# A helical minibinder against a Planctomycetota protein

## The starting interface

The target was an AMP-dependent synthetase/ligase domain-containing protein from Planctomycetota, or possibly one domain of it.

Target sequence: MPSDLEQVRTIKSQTLAIIAELTANPKPTYYIDGQTVSWNDYLTNLQATVDWCERKLAGEEPFEIHSQGMT

The starting design was an 87-residue minibinder: SIREEFKREAGYTDEQIDEVIRMFKNLSIEQIVRARKTLIRIRESVIKEQKEEPSESEKELKQLIANLSGLIKLASAILEEKIKEAQ

Backbone model:
């Protein structure tokens, strides 16, 4: 059963895999959650996710990933 | 040249490099600065990941670092070109 830390490590790994694809095969725009997002904005969002993961793994922020208010 | 270095180190094709150049040239100076900063921060994170878990996906992380390094150099070159054109 994955712990919160294991889930965060998985998110980081998955996010880095997306970044690898984005940097190897860049497109001007992407469709994310029904919205068109520029390559630059997508890259920024992915970096923010990696940064968030690193802060969680370092114990700098709470581990509530999926609160009741995320719906 | 940056193109030849990018191809050799990152394994990009000429077509992939052309698409990246086209994309960056359509960005403003400020957008390229932001993109370059973001790429540098991601590379730092990948290097940290490589150190903390050296046996996991090491080849893939090394390739990603090379890709990021190539993109950073290309963004720097295009940024310099755009700054000169704006003068």

All structures and outcomes described here were computed predictions, unverified by measurement.

The binder's second helix lay against the target's P26 loop and W39. Its third helix ran past target L43 and Q47, with polar contacts at both ends, and its fourth touched target I19, A20 and T23. Each candidate was made from, and compared with, the baseline, meaning the best design so far. Replacement positions always refer to the binder.

## The polar rim and the fourth helix

The first candidate changed R to F at position 41, in the third helix, where the arginine had packed against target Q47 and formed a salt bridge with D51. When this replacement was modeled, the complex was greatly destabilized. The phenylalanine still met Q47 but could not pair with D51. An uncharged ring may have been a poor match for such polar surroundings.

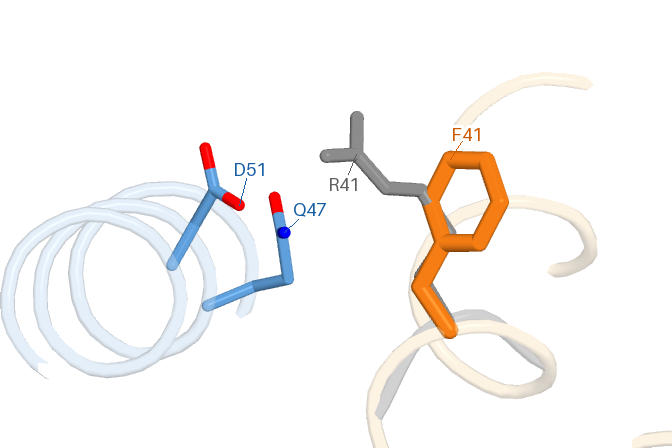
R to F at position 41 beside target Q47 and D51, with the old side chain gray, the new one orange and target residues blue. Here and below, any dashes link polar atoms that lie close in one sampled model; the text goes by what most predictions agree on, which may be fewer bonds.

The next candidate combined Q to L at position 16, in the second helix, with S to G at position 45, in the third. The glutamine had hydrogen-bonded to target N25 and the backbone of A24, and the serine to E54. Were this pair adopted, the target was expected to be held far more weakly. No reliable binding arrangement emerged. Neither new side chain could form hydrogen bonds, and glycine may also have loosened the helix, but the two effects could not be separated.

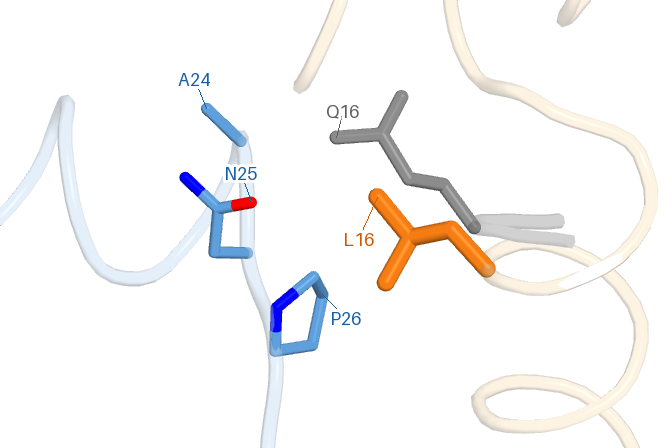
Q to L at position 16, with target A24, N25 and P26.

R to L at position 41 was then joined with E to H at position 49. The arginine had contacted target Q47 and D51, while the glutamate, farther along the same helix, had rested on K12 and L16 and paired its charge with K12. The predicted consequence was severely weakened binding, and the binder's placement became uncertain. Removing charged partners from both sides of the helix was a plausible cause.

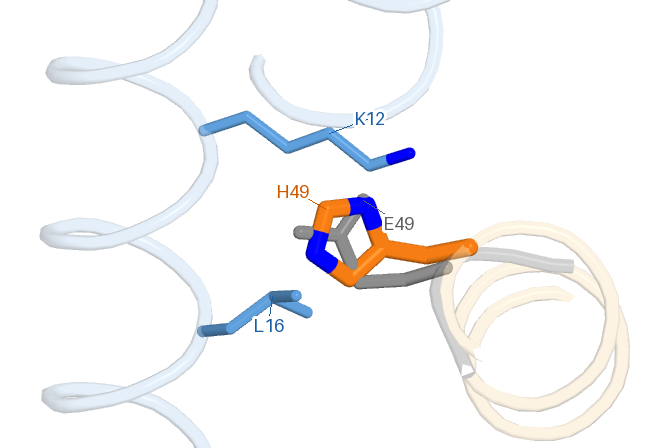
E to H at position 49, laid onto the earlier design's pose, with target K12 and L16.

Another candidate carried Q to H at position 31 and L to M at position 64. The glutamine, early in the third helix, had hydrogen-bonded through its backbone to target N40, and the leucine, in the fourth, had packed against I19 and A20. Once these replacements were made, the modeled grip was looser than the baseline's. Yet the backbone bond survived, and the methionine kept the leucine's partners while also reaching target L16. The contacts did not explain the decline.

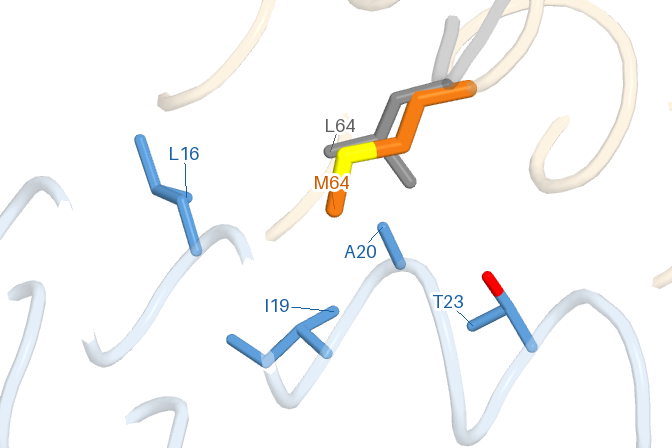
L to M at position 64, with target L16, I19, A20 and T23.

S to Y at position 45 replaced the small hydrogen-bonding partner of target E54. This variant was predicted to bind much worse, and it had no dependable pose. Tyrosine retains a hydroxyl but carries it beyond a rigid ring, so it probably demanded more room than the site offered.

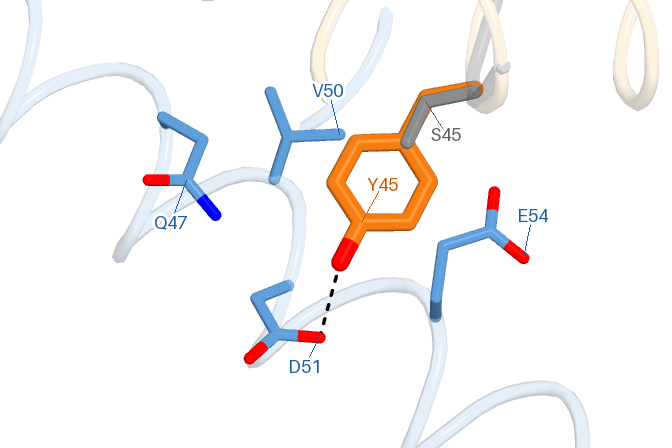
S to Y at position 45, with target Q47, V50, D51 and E54.

Q to F at position 31 came with L to F at position 71. The backbone at 31 had bonded to target N40, and the leucine, in the fourth helix, had leaned on T23. In the model, this variant bound far less well and could not be placed with confidence. Either ring might have crowded the interface or disturbed the binder's own packing.

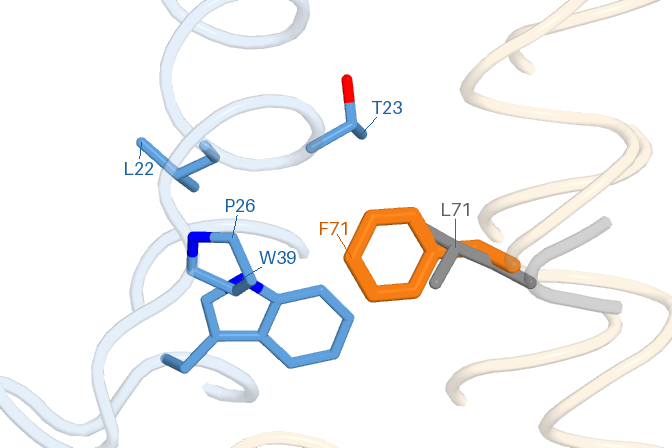
L to F at position 71, with target L22, T23, P26 and W39.

L to W at position 64 enlarged the side chain lying against target I19 and A20. When it was modeled, the complex lost a great deal of stability and no trustworthy arrangement remained. The broad indole ring was probably too large to sit where leucine had met the target helix.

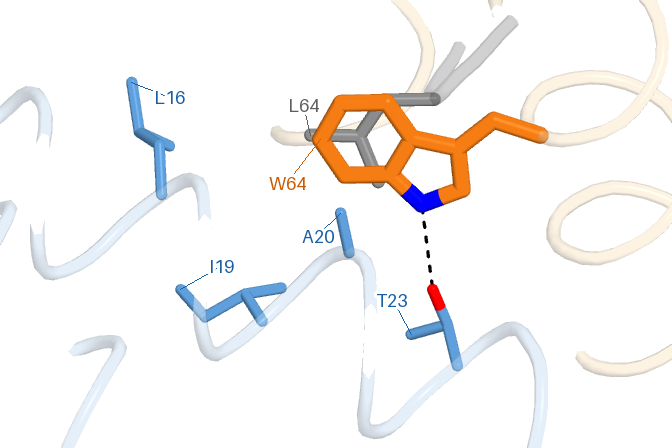
L to W at position 64, with target L16, I19, A20 and T23.

## Along the third helix and its flanks

One candidate exchanged basic residues, with R to K at position 41 and K to R at position 48. The former arginine had engaged target Q47 and D51, whereas the former lysine had only grazed E54. With both adopted, the target was expected to be held more tightly, and this candidate became the baseline.

Binder K41 stayed against Q47 without bridging to D51, and binder R48 formed a salt bridge with E54. Elsewhere, binder R34 gained packing against target N40, and binder L64 lost touch with I19. Arginine's broad charged group may have suited E54, although neither replacement was tested alone. The D51 bridge was evidently dispensable here, so its loss need not have been the whole reason that F and L had fared poorly at 41.

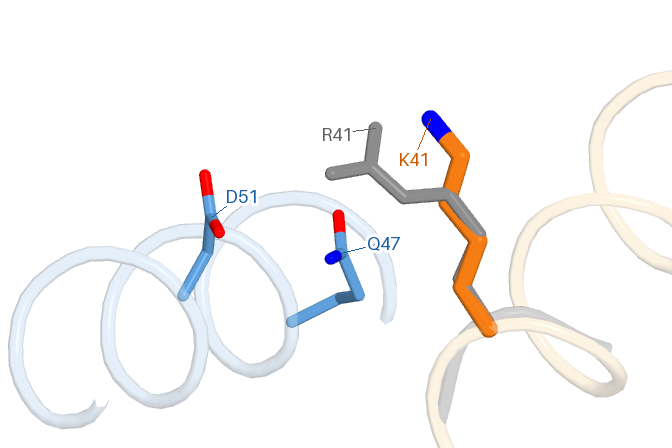
R to K at position 41, with target Q47 and D51.

F to M at position 24 was paired with E to R at position 52. The phenylalanine, in the second helix, had packed against target W39, and the glutamate, at the end of the third, had brushed K12. The computed consequence was much weaker binding, with no settled pose. Loss of ring-to-ring packing could have contributed, as could a new positive charge near the target's lysine.

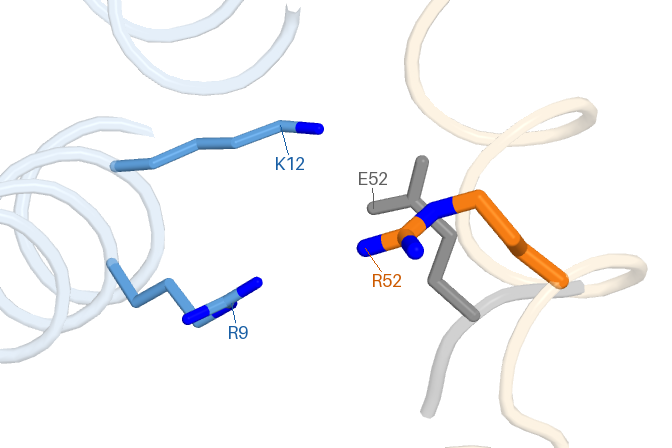
E to R at position 52, laid onto the earlier design's pose, with target R9 and K12.

A to H at position 35 altered a third-helix residue that had only skimmed target W39, N40 and L43. Once it was made, the binder was predicted to grip far more loosely than the baseline, and its position was unresolved. The space around the alanine may have been too tight for a polar ring.

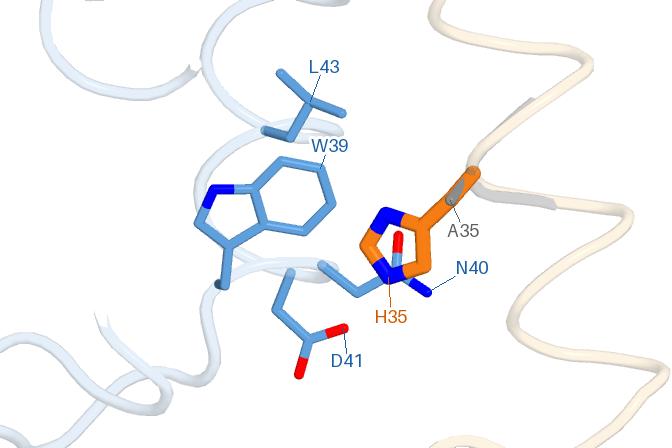
A to H at position 35, laid onto the earlier design's pose, with target W39, N40, D41 and L43.

The following candidate had R to K at position 34 and E to R at position 49, toward opposite ends of the third helix. The arginine had packed against target N40 and bridged to D41, and the glutamate had contacted L16 and bridged to K12. This variant probably bound much worse, according to the model. Binder K34 merely grazed target T44, while binder R49 kept L16 and hydrogen-bonded to S13. Both salt bridges were gone, and the new hydrogen bond apparently did not compensate.

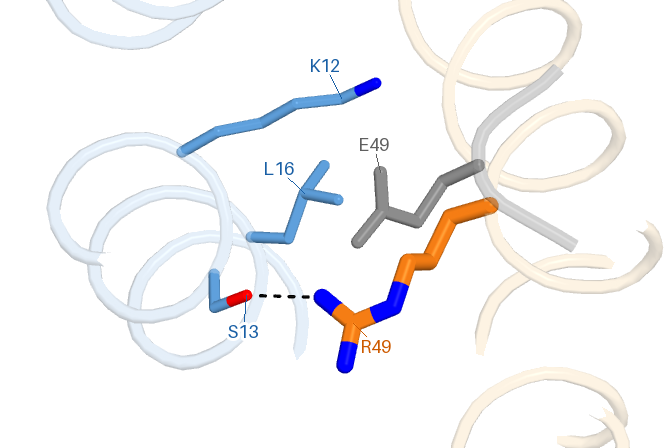
E to R at position 49, with target K12, S13 and L16.

A to D at position 35 was combined with L to N at position 64. The alanine had lightly touched target W39, N40 and L43, and the leucine had rested on A20. The variant was predicted to bind far more poorly. The binder shifted, and neither new residue kept a steady contact. Binder M23 also left target P26, and binder Q31 and R34 left N40. Polar groups facing largely nonpolar surfaces may have made the original arrangement too costly.

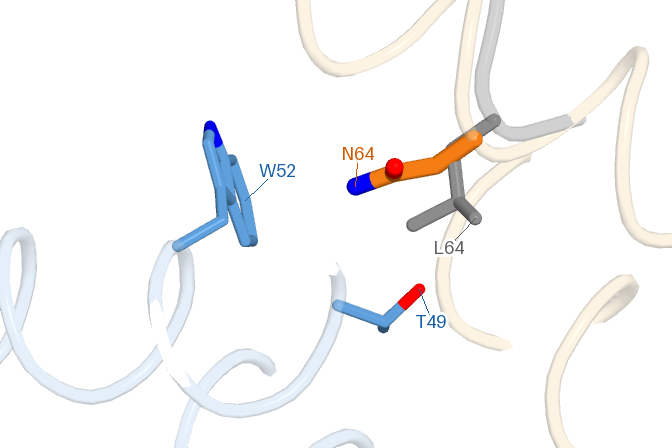
L to N at position 64, with the old binder laid onto the new pose, and target T49 and W52.

## Around the proline loop and W39

Q to I at position 16 accompanied Q to R at position 31. These glutamines had hydrogen-bonded to target A24 and N25 and, through the backbone at 31, to N40. When the pair was modeled, the complex was strongly destabilized and lacked a credible pose. Isoleucine may have been too large a nonpolar group for the loop's edge, or the arginine may have been disruptive.

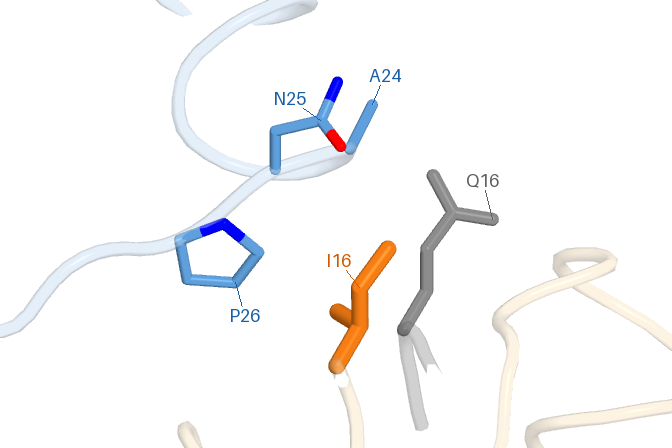
Q to I at position 16, with target A24, N25 and P26.

A to V at position 35 added two methyl groups to the residue that had skimmed target W39, N40 and L43. With valine adopted, a tighter hold on the target was expected, and the replacement was carried into the baseline.

The valine packed against N40, and binder E19 and M23 gained contact with target P28. Meanwhile, binder M23 left P26, and binder Q31 and R34 lost their contacts with N40. A compact nonpolar side chain seemed to fill space that had suited neither histidine nor, in a paired change, aspartate.

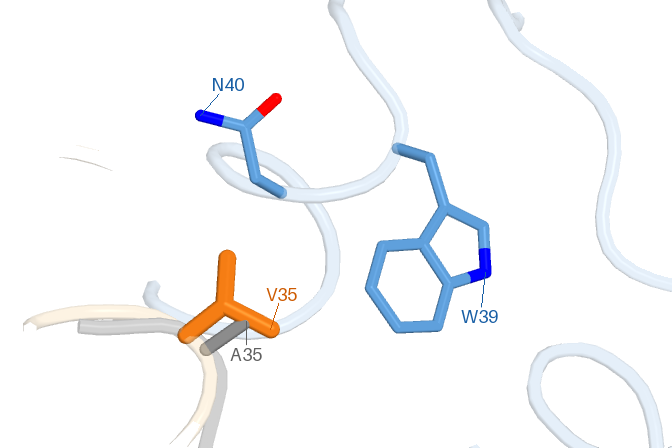
A to V at position 35, with target W39 and N40.

Q to T at position 16 was made together with G to M at position 70. In this baseline, the glutamine had bonded to the backbone of target A24, and the glycine, in the fourth helix, had no lasting target contact. The predicted consequence was strengthened binding, and both replacements were kept.

The threonine packed against target P26, and binder M23 regained that proline. Binder M70 still made no steady contact with the target. Threonine's small size may have suited the loop better than leucine or isoleucine, while methionine may have steadied the binder's helix. Neither could be credited alone.

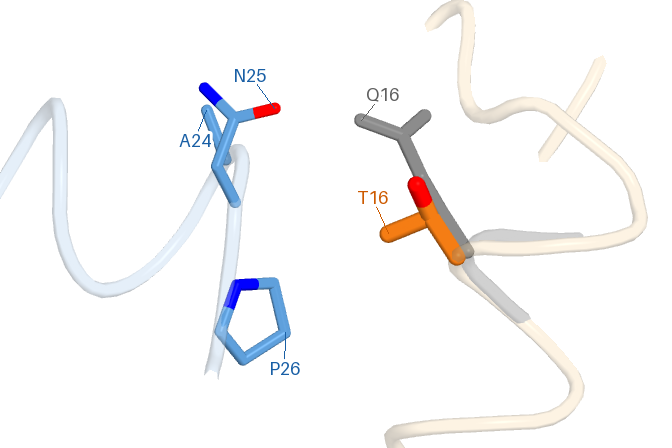
Q to T at position 16, with target A24, N25 and P26.

M to N at position 23 was coupled with V to M at position 46. The methionine, in the second helix, had spanned target P26, P28 and W39, and the valine, in the third, had just reached L16. Once these were made, the computed grip was far looser than the baseline's, with no well-defined pose. A short polar amide was probably a poor partner for those rings, though the longer residue at 46 could also have interfered.

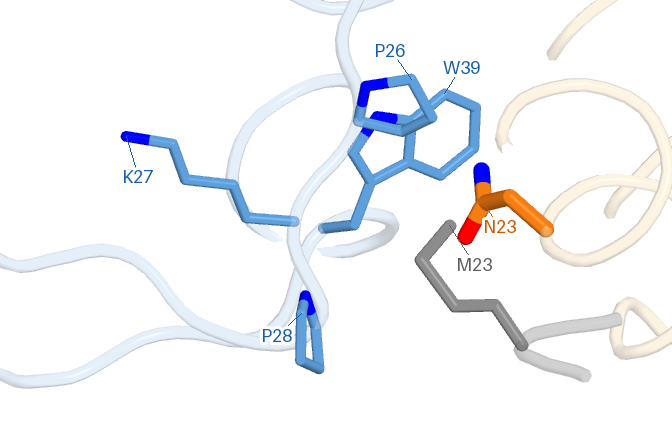
M to N at position 23, with target P26, K27, P28 and W39.

M to W at position 23 put a large ring in place of the same flexible partner of target P26, P28 and W39. By prediction, this variant likely bound much worse. The tryptophan nevertheless kept those partners and added K27, while binder Y12 reached target P26 and binder L71 reached W39. At the far end, binder E49 lost its packing against K12. The rigid ring may have strained the overall fit, but the contacts alone did not account for so large a decline.

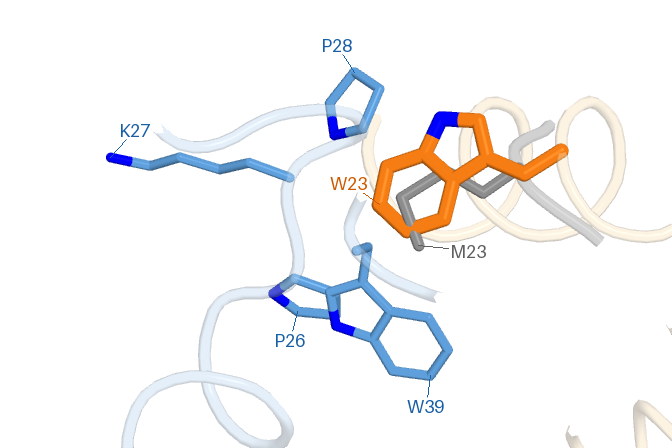
M to W at position 23, with target P26, K27, P28 and W39.

T to V at position 38 exchanged a hydroxyl for a methyl on a third-helix residue packed against target L43 and Q47. The variant was predicted to bind about as well, and the baseline retained threonine. Valine kept both contacts and added target T44, suggesting that the shared branched shape mattered more than the hydroxyl.

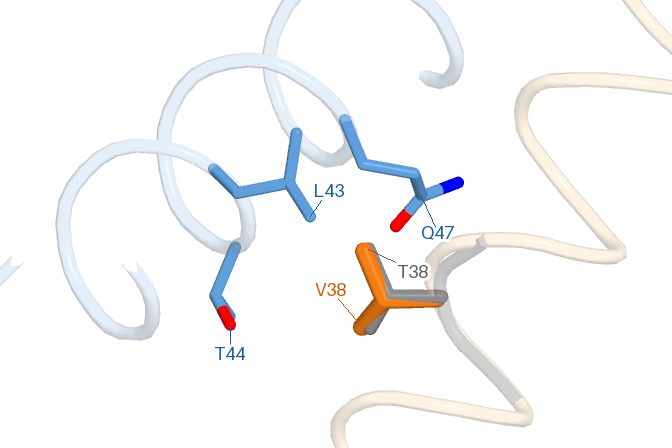
T to V at position 38, with target L43, T44 and Q47.

T to Q at position 16 was combined with V to H at position 20. Both second-helix residues had packed against target P26. When this pair was modeled, the complex was destabilized, and the baseline stood. The glutamine recovered its hydrogen bonds to target A24 and N25, and the histidine bonded to the backbone of T23 while still touching P26. These bonds may not have repaid the cost of stripping water from the polar groups and giving up compact packing.

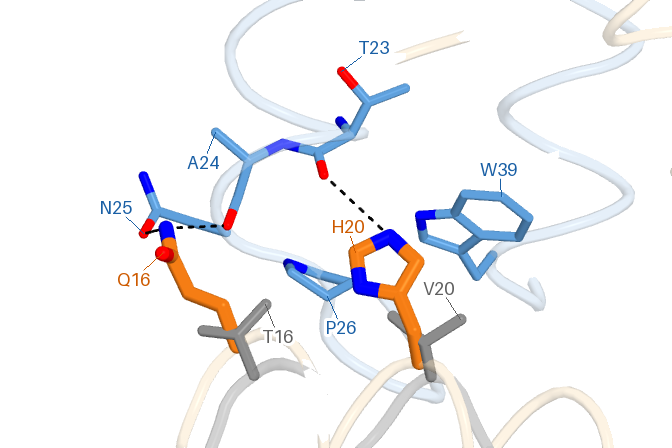
T to Q at position 16 and V to H at position 20, with target T23, A24, N25, P26 and W39.

## The interface as a whole

The best design carried Q to T at position 16, A to V at 35, R to K at 41, K to R at 48 and G to M at 70. It was predicted to bind far better than the starting design, with a confidently modeled interface.

Final sequence: SIREEFKREAGYTDETIDEVIRMFKNLSIEQIVRVRKTLIKIRESVIREQKEEPSESEKELKQLIANLSMLIKLASAILEEKIKEAQ

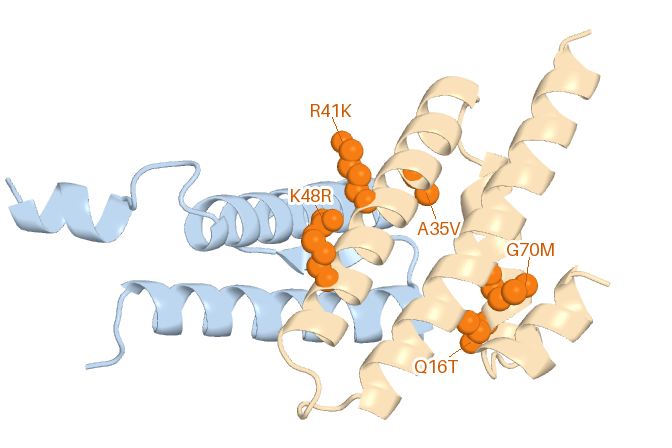
The whole final complex, with the target pale blue, the binder pale orange and side chains that differ from the start as orange spheres.

The predictions favored a closely fitted, mostly nonpolar center. Binder T16 and V20 supplied compact side chains against target P26, flexible M23 spanned P26, P28 and W39, and aromatic F24 met W39. Binder T38, L39 and I42 covered target L43, with I42 also reaching I19 and Q47, and position 38 accepted either threonine or valine. Leucines at 64 and 71 rested on target A20 and T23. Valine was preferred at 35, although its contact with N40 was not evident in the final model.

At the rim, the predictions favored complementary polar groups: binder S45 and R48 toward target E54, binder E49 toward K12, and a long basic residue at 41 beside Q47. Binder Y12 kept a hydrogen bond to the backbone of target T23, and binder E19 lay against P28.

The models argued against bulky rings at 23, 35, 41, 45 and 64, each tested alone. Paired replacements gave less certain warnings against polar residues at 20, 23, 35 and 64, glycine at 45, and loss of the negative charge at 49. Extra contacts did not by themselves improve predicted binding, and the replacements that were kept mostly made modest adjustments to side-chain size and reach.